Reading the mutations in a nanobody designed against ribonuclease HI

The surface this nanobody covers on ribonuclease HI has two parts: a stretch of beta strands with their connecting loop, and the helix and short tail at the C-terminus. Together they offer hydrophobic side chains to pack against and backbone groups to hydrogen-bond with. All structures and binding effects described here are computed predictions, not laboratory measurements.

Target sequence: MALSIYVDGSGGTNSGYGFFVKETGESNYENKPEITNNQAEYLAIISALKKFENSNDEIIIYSDSKNTVNQLNHEFAINNEQLRSLAREAWSLIAKFSNLKLRWVPRSENLAGKMLGS

Starting nanobody: QWQLVESGGGLVQAGGSLRLSCTASGFTFSTSTMGWYRQTAGNEREWVAAINTRGGAVYADSVKGRFTISRDNAKNTVYLQMNSLKPEDTAVYYCAAASRPNVFGPDAIDYWGQGTPVTVSS

Predicted structure:
């Protein structure tokens, strides 16, 4: 069974992050103050990775942050130390999966935004 | 004590419509994520639709475009409008509530309704 996991995160006054699983309807959201938009996008992916790290399914994680997707797929450099620390955590979690992909989607197609955001 | 009471199920011909209602009491409805599951005999419950506290809605692929979930916080009620019904939609439909905002899914659901049967005949 394949799982399509949409993630979303935002910084600022109502900062937090979470995910939504298209096949099951499962969602989770965590408030986390004092984070930037980019940090929230990384934490959203990390939260999904942690939740599903023991799954035998094909996992596809969708994010509407091109920069985050390209940074974690080793296409873009990461010049911010806080993001590099989050990327190292994400990569260590990704290594646990036998069949994981991370892909970009347009914001209008991000199901997590519909369920978790405003 | 909390309750979720479904109504509106029944027998309908294929291509027809039904509107399910689920009225909540005994917990704070306005801060709850609400949704619908369905179950056929011998199978696990299948997610159908969910709606957050602000009206944002998501649907399973099998019902997208045919079903609409909505909520009325003044009446503590969530609805499922089911159009263009198919025999494959035959199931017992369950209302579900997650008492925290913005969480849903089997592990997050705190309250389940008793279920309302829907039969779609060909």
């Amino acid at each position: 069974m394949a799982l399509s996991i949409y993630v979303d995160g935002s910084g600022g006054t109502n900062s937090g992050y979470g995910f939504f699983v298209k096949e099951t309807g499962e969602s989770n959201y965590e408030n986390k103050p004092e984070i930037t938009n980019n940090q929230a996008e990384y934490l959203a992916i990390i939260s999904a990775l942690k939740k599903f790290e023991n799954s035998n399914d094909e996992i596809i994680i969708y994010s509407d942050s091109k920069n985050t997707v390209n940074q974690l797929n080793h296409e873009f450099a990461i010049n911010n130390e806080q993001l590099r620390s989050l990327a190292r955590e994400a990569w260590s979690l990704i290594a646990k999966f036998s069949n994981l992909k991370l892909r970009w989607v347009p914001r209008s197609e991000n199901l997590a935004g519909k369920m978790l955001g405003s | 004590q909390w309750q979720l009471v479904e109504s509106g199920g029944g027998l309908v011909q294929a291509g027809g419509s039904l509107r399910l209602s689920c009225t909540a009491s005994g917990f704070t409805f306005s801060t709850s994520t609400m949704g619908w599951y369905r179950q056929t005999a011998g199978n696990e419950r299948e997610w159908v639709a969910a709606i957050n506290t602000r009206g944002g809605a998501v649907y399973a692929d099998s019902v997208k475009g045919r079903f609409t979930i909505s909520r009325d916080n003044a009446k503590n009620t969530v609805y499922l409008q089911m159009n263009s019904l198919k025999p494959e939609d035959t199931a017992v439909y369950y209302c579900a509530a997650a008492s925290r905002p913005n969480v849903f899914g089997p592990d997050a659901i705190d309250y389940w309704g008793q279920g309302t049967p829907v039969t779609v005949s060909s």

Numbering runs sequentially along each chain, without an antibody scheme. In the starting model, the nanobody's framework meets the strands and loop: W47 lies against target F20, K22, T24 and G25, and D61 forms a salt bridge with target K22. CDR2 faces the end of the helix, while CDR3 runs beside target S27 to Y29. Each round mutates the nanobody and is compared with the template, meaning the best design so far.

Round 1 tries F104R in CDR3. The phenylalanine rests against target M115, and its backbone hydrogen-bonds to target S27. The mutant is predicted to bind far worse. The model cannot place it reliably, so there are no new contacts to read, but a flexible, charged side chain probably suits this spot beside a methionine poorly.

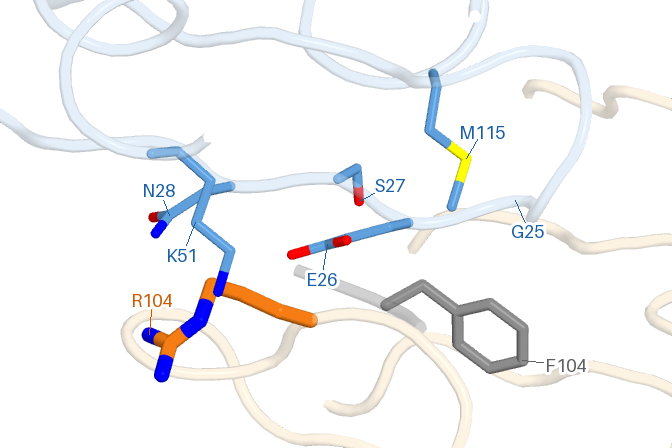
F104R laid onto the earlier design's pose near target S27 and M115, with the old side chain gray, the new one orange and target residues blue. The close-ups each come from a single predicted structure, whose polar contacts are dashed; the text counts only contacts that most of the models share.

Round 2 is G55S+N102Y. G55 in CDR2 has no lasting contact with the target, and N102 in CDR3 leans on target Y29. The modelled interaction gets stronger, and this pair becomes the template. S55 still has no steady partner, whereas Y102 packs against target L116 and bonds to S27 through its backbone. Packing on target M115 is also gained by nanobody N52 and lost by T33. A larger side chain reaching the leucine is the likely benefit, though neither mutation is tested alone.

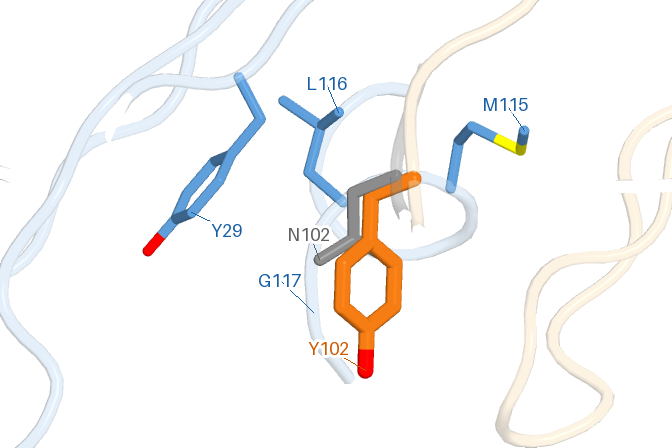
N102Y beside target Y29, M115 and L116.

Round 3 changes CDR2 with N52S+R54M+V58I. N52 hydrogen-bonds to the backbone of target K114 and M115, R54 only grazes target G117 in this template, and V58 sits on target F20 and M115. The combination is computed to be strongly unfavorable. S52 keeps the bond to M115 but loses the one to K114, M54 has no stable contact, and I58 keeps the valine's partners. Nanobody A50 also comes off target M115. Serine may be too short to span the end of the helix, although the other mutations could share the blame.

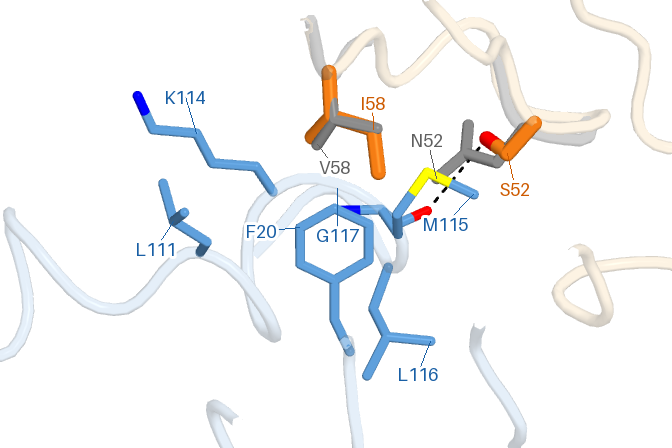
V58I and N52S near target F20, K114 and M115.

Round 4 brings G56P+Y102F+F104T. G56 brushes target K114, Y102 contacts target S27 and L116, and F104 contacts target S27 and M115. This variant underperforms badly in silico, and no dependable binding pose emerges. Proline could strain CDR2 and threonine could disturb the pairing with the strand, but their effects cannot be separated from that of Y102F.

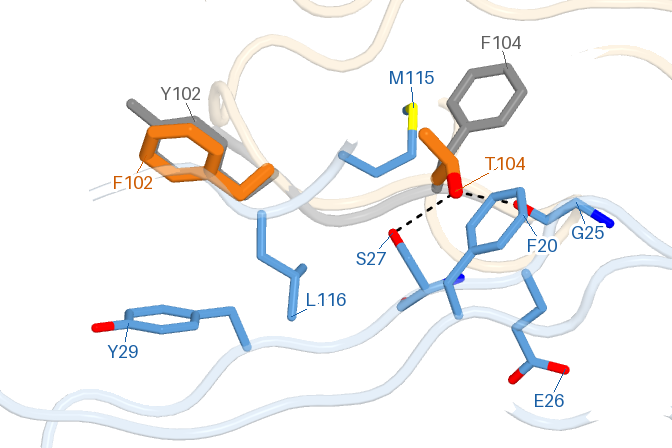
Y102F and F104T with target S27, Y29, M115 and L116.

In round 5, Y102M+F104L replaces the rings lying on target L116 and M115, respectively. The pair is predicted to be deleterious. Both positions keep their backbone bonds to target S27, and M102 touches target Y29 as well as L116, but L104 no longer packs against M115. That loss may matter, and intact backbone bonds appear insufficient to make up for the altered side chains.

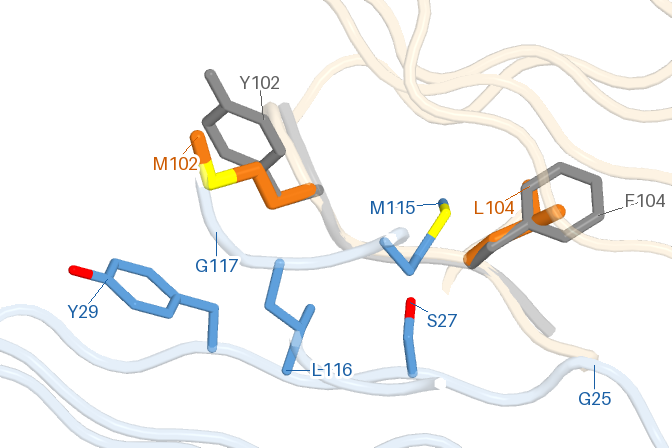
Y102M and F104L near target S27, Y29, M115 and L116.

Round 6 tests G56Y+Y102F+F104L, where the glycine skims target K114 and the two rings again start on target L116 and M115. The modelled interaction gets much weaker. Y56 now lies on target K114, F102 on Y29 and L116, and nanobody R54 on G117, while both L104 and A50 lack the earlier packing on target M115. The added contacts apparently do not offset poorer packing around the methionine or the loss of the glycine.

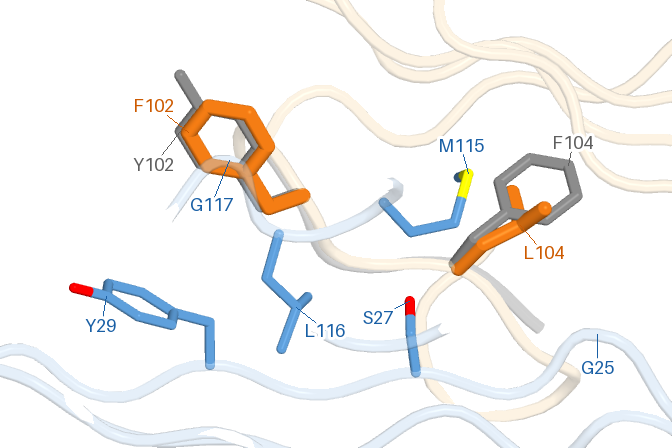
Y102F and F104L alongside target S27, Y29, M115 and L116.

Round 7 is V103I+G105N in CDR3. V103 lightly touches target S27, N28 and Y29, and G105 does the same to target G25 and E26. The variant is predicted to bind worse. I103 stays in marginal contact, and N105 settles against E26. The contacts do not explain the drop, though the loop may need glycine's flexibility next to F104.

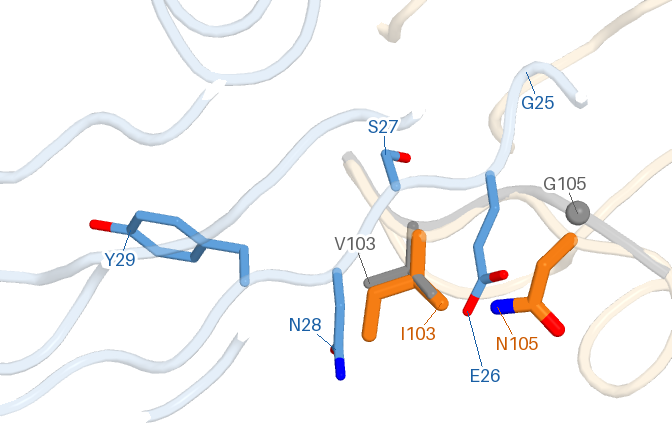
G105N and V103I along target G25 to Y29.

Round 8 combines T33M+F104Q. T33 in CDR1 just reaches target M115, which F104 packs against. The result is computed to be highly unfavorable. M33 gains packing on M115, while Q104 gives it up and keeps its bonds to target S27. This suggests that reaching the methionine from CDR1 cannot compensate for a polar residue in place of the ring.

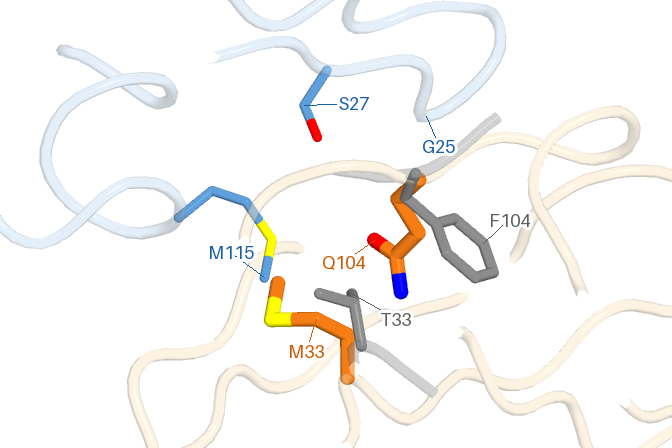
F104Q and T33M around target G25, S27 and M115.

Round 9 tries T33G+V103S+P106R. T33 and V103 make only glancing contact, with target M115 and the strand respectively, and P106 has no steady partner. The trio underperforms the template in silico. S103 gains a hydrogen bond to target N28, while G33 and R106 make no lasting contact. The new bond may gain little over bonding to water, and all three substitutions could loosen the loops.

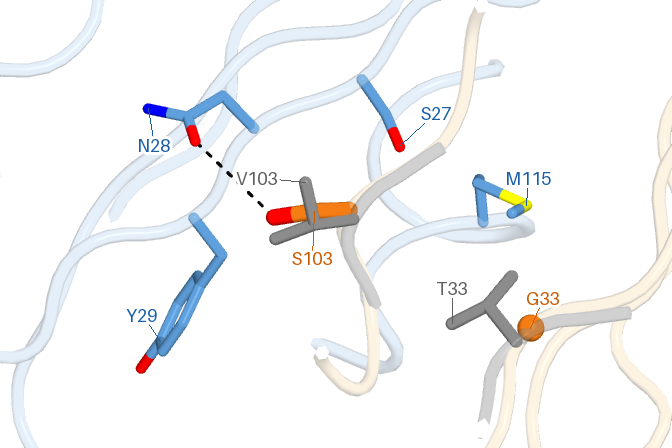
V103S and T33G near target N28 and M115.

Round 10 makes the single mutation G56L, at the glycine that brushes target K114. Predicted binding gets worse, even though the leucine now packs against K114. Since the variants with proline and tyrosine here also lose, this CDR2 turn plausibly favors a backbone shape that glycine adopts most easily.

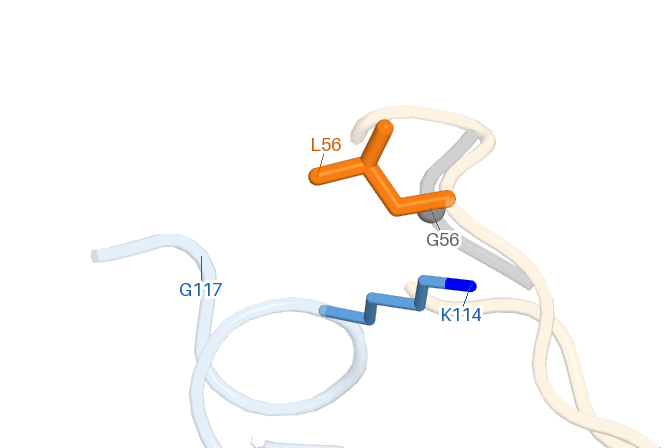
G56L beside target K114 and G117.

Round 11 is V103T, at the valine skimming target S27, N28 and Y29. It is predicted to be neutral, so the template stays. Threonine makes the same faint contacts, and nanobody T33 regains packing on target M115. The two side chains are similar in shape, and such a lightly engaged position probably cares little about an added hydroxyl.

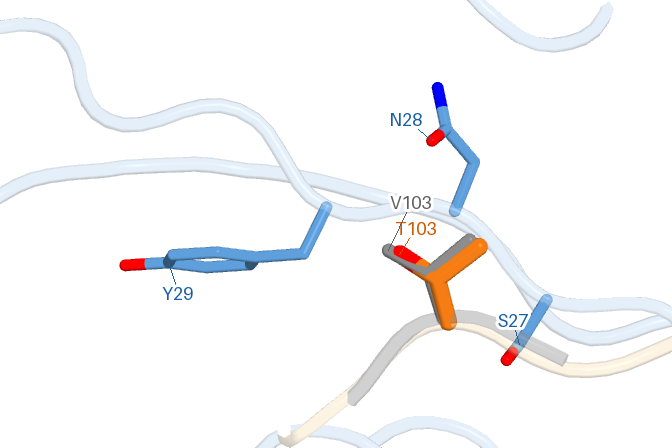
V103T next to target S27, N28 and Y29.

Round 12 introduces N52L. The asparagine bonds to the backbone of target K114 and M115 and also packs against M115. The mutation is predicted to be severely deleterious. Leucine touches target L116 instead, and its side chain cannot make those hydrogen bonds. Helix C-termini expose unpaired carbonyls, so a donor such as asparagine likely caps this one, which also fits the serine in round 3.

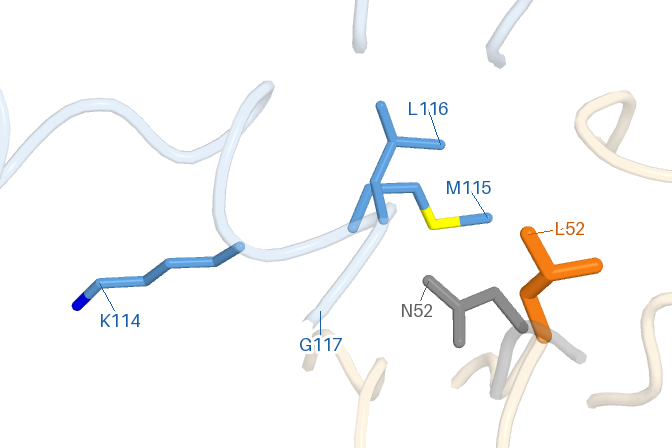
N52L facing target K114, M115 and L116.

Round 13 tests R54N, where the arginine only grazes target G117. The modelled interaction is essentially unchanged, and the mutation is not kept. N54 has no stable contact, suggesting that the arginine contributes little in this template.

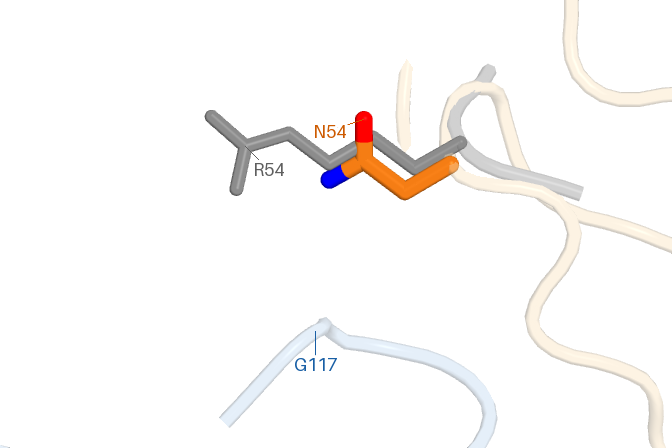
R54N near target G117.

Round 14 is Y102R. The tyrosine rests on target L116 and bonds through its backbone to target S27. The mutant outperforms in silico and becomes the template. R102 keeps both contacts, packs against and hydrogen-bonds to target Y29, and bonds to the backbone of L116. Nanobody V58 also picks up target K114. Arginine probably suits this site because its aliphatic stem can pack while its tip donates hydrogen bonds, linking the strand to the end of the helix.

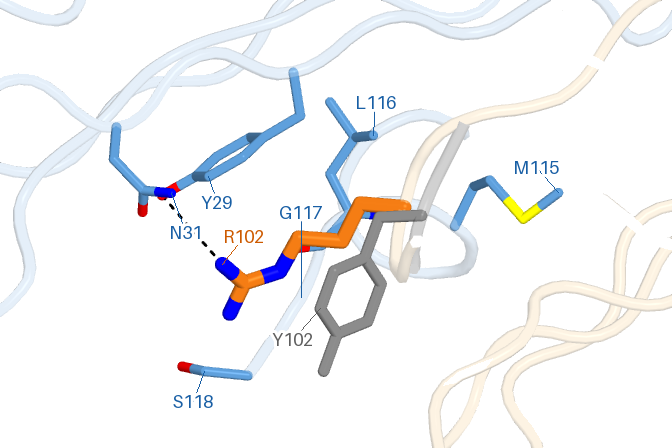
Y102R among target Y29, N31, L116 and S118.

Round 15 applies I51W+N52L+F104S. I51 has slight contact with target M115, N52 bonds to the backbone of target K114 and M115, and F104 in this template mainly contributes its backbone bonds to target S27. The variant is predicted to bind far worse, with no trustworthy pose. N52L is already damaging alone, and serine at 104 or a bulky tryptophan at 51 may add to the cost.

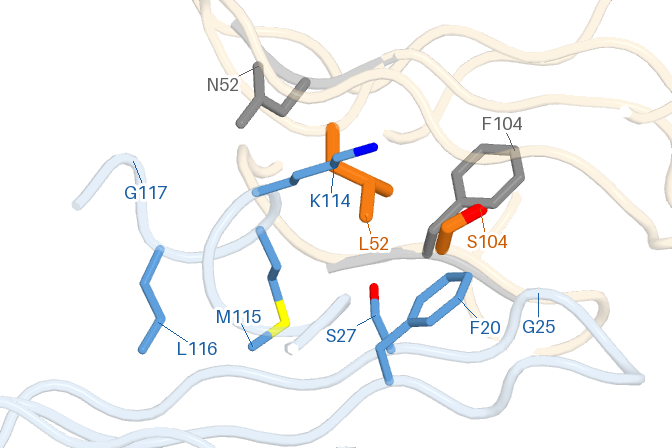
N52L and F104S with target S27, K114 and M115.

Round 16 tries R54K+V103I+P106K. Neither R54 nor P106 has a steady contact in this template, and V103 skims target S27 to Y29. The combination is computed to be favorable and becomes the template. K54 packs against target S118, I103 stays marginal, and K106 finds no stable partner. Lysine may suit the target's C-terminal end, but no variant isolates it. Because V103I also appears in round 7, this result casts some suspicion on G105N for that earlier loss.

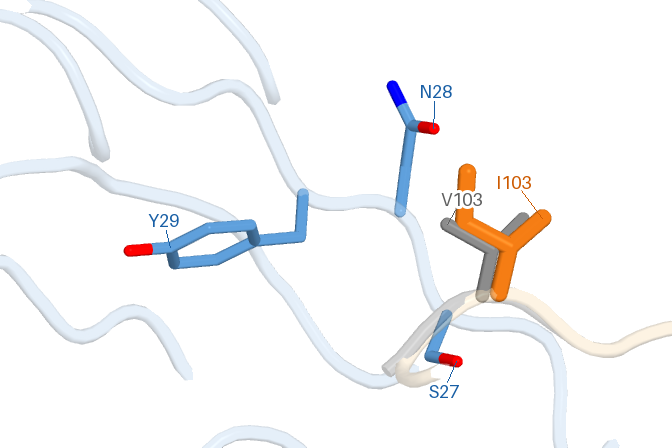
V103I beside target S27, N28 and Y29.

The best design overall is that of round 16, which carries R54K+G55S+N102R+V103I+P106K relative to the start and is predicted to bind far better, with a confidently modelled interface.

Final nanobody: QWQLVESGGGLVQAGGSLRLSCTASGFTFSTSTMGWYRQTAGNEREWVAAINTKSGAVYADSVKGRFTISRDNAKNTVYLQMNSLKPEDTAVYYCAAASRPRIFGKDAIDYWGQGTPVTVSS

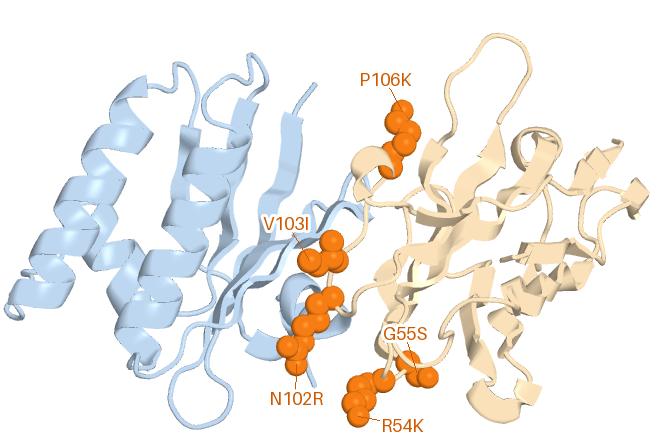
The whole final complex, with the target pale blue, the nanobody pale orange and the side chains that differ from the start as orange spheres.

The predictions favor a binder that hydrogen-bonds to the target's backbone at both the strand and the helix end, and covers the hydrophobic surface between them. On the nanobody, that means asparagine at 52 for target K114 and M115, and phenylalanine at 104 with its backbone paired to target S27. Position 102 does best with a long side chain that both packs and donates hydrogen bonds, here arginine against target Y29 and L116. Nanobody W47, A50 and V58 cover target F20 and M115, and D61 pairs with target K22, although none of these is probed alone.

Nanobody positions 54 and 103 tolerate some conservative changes. The predictions argue against a hydrophobic residue at 52 and against replacing glycine at 56, or more tentatively at 105. Every variant lacking F104 also loses, though the ring's packing on target M115 is not steady in the final model, so it may also act by shaping CDR3. An extra contact is not enough on its own: several variants gain one and are still predicted to bind worse.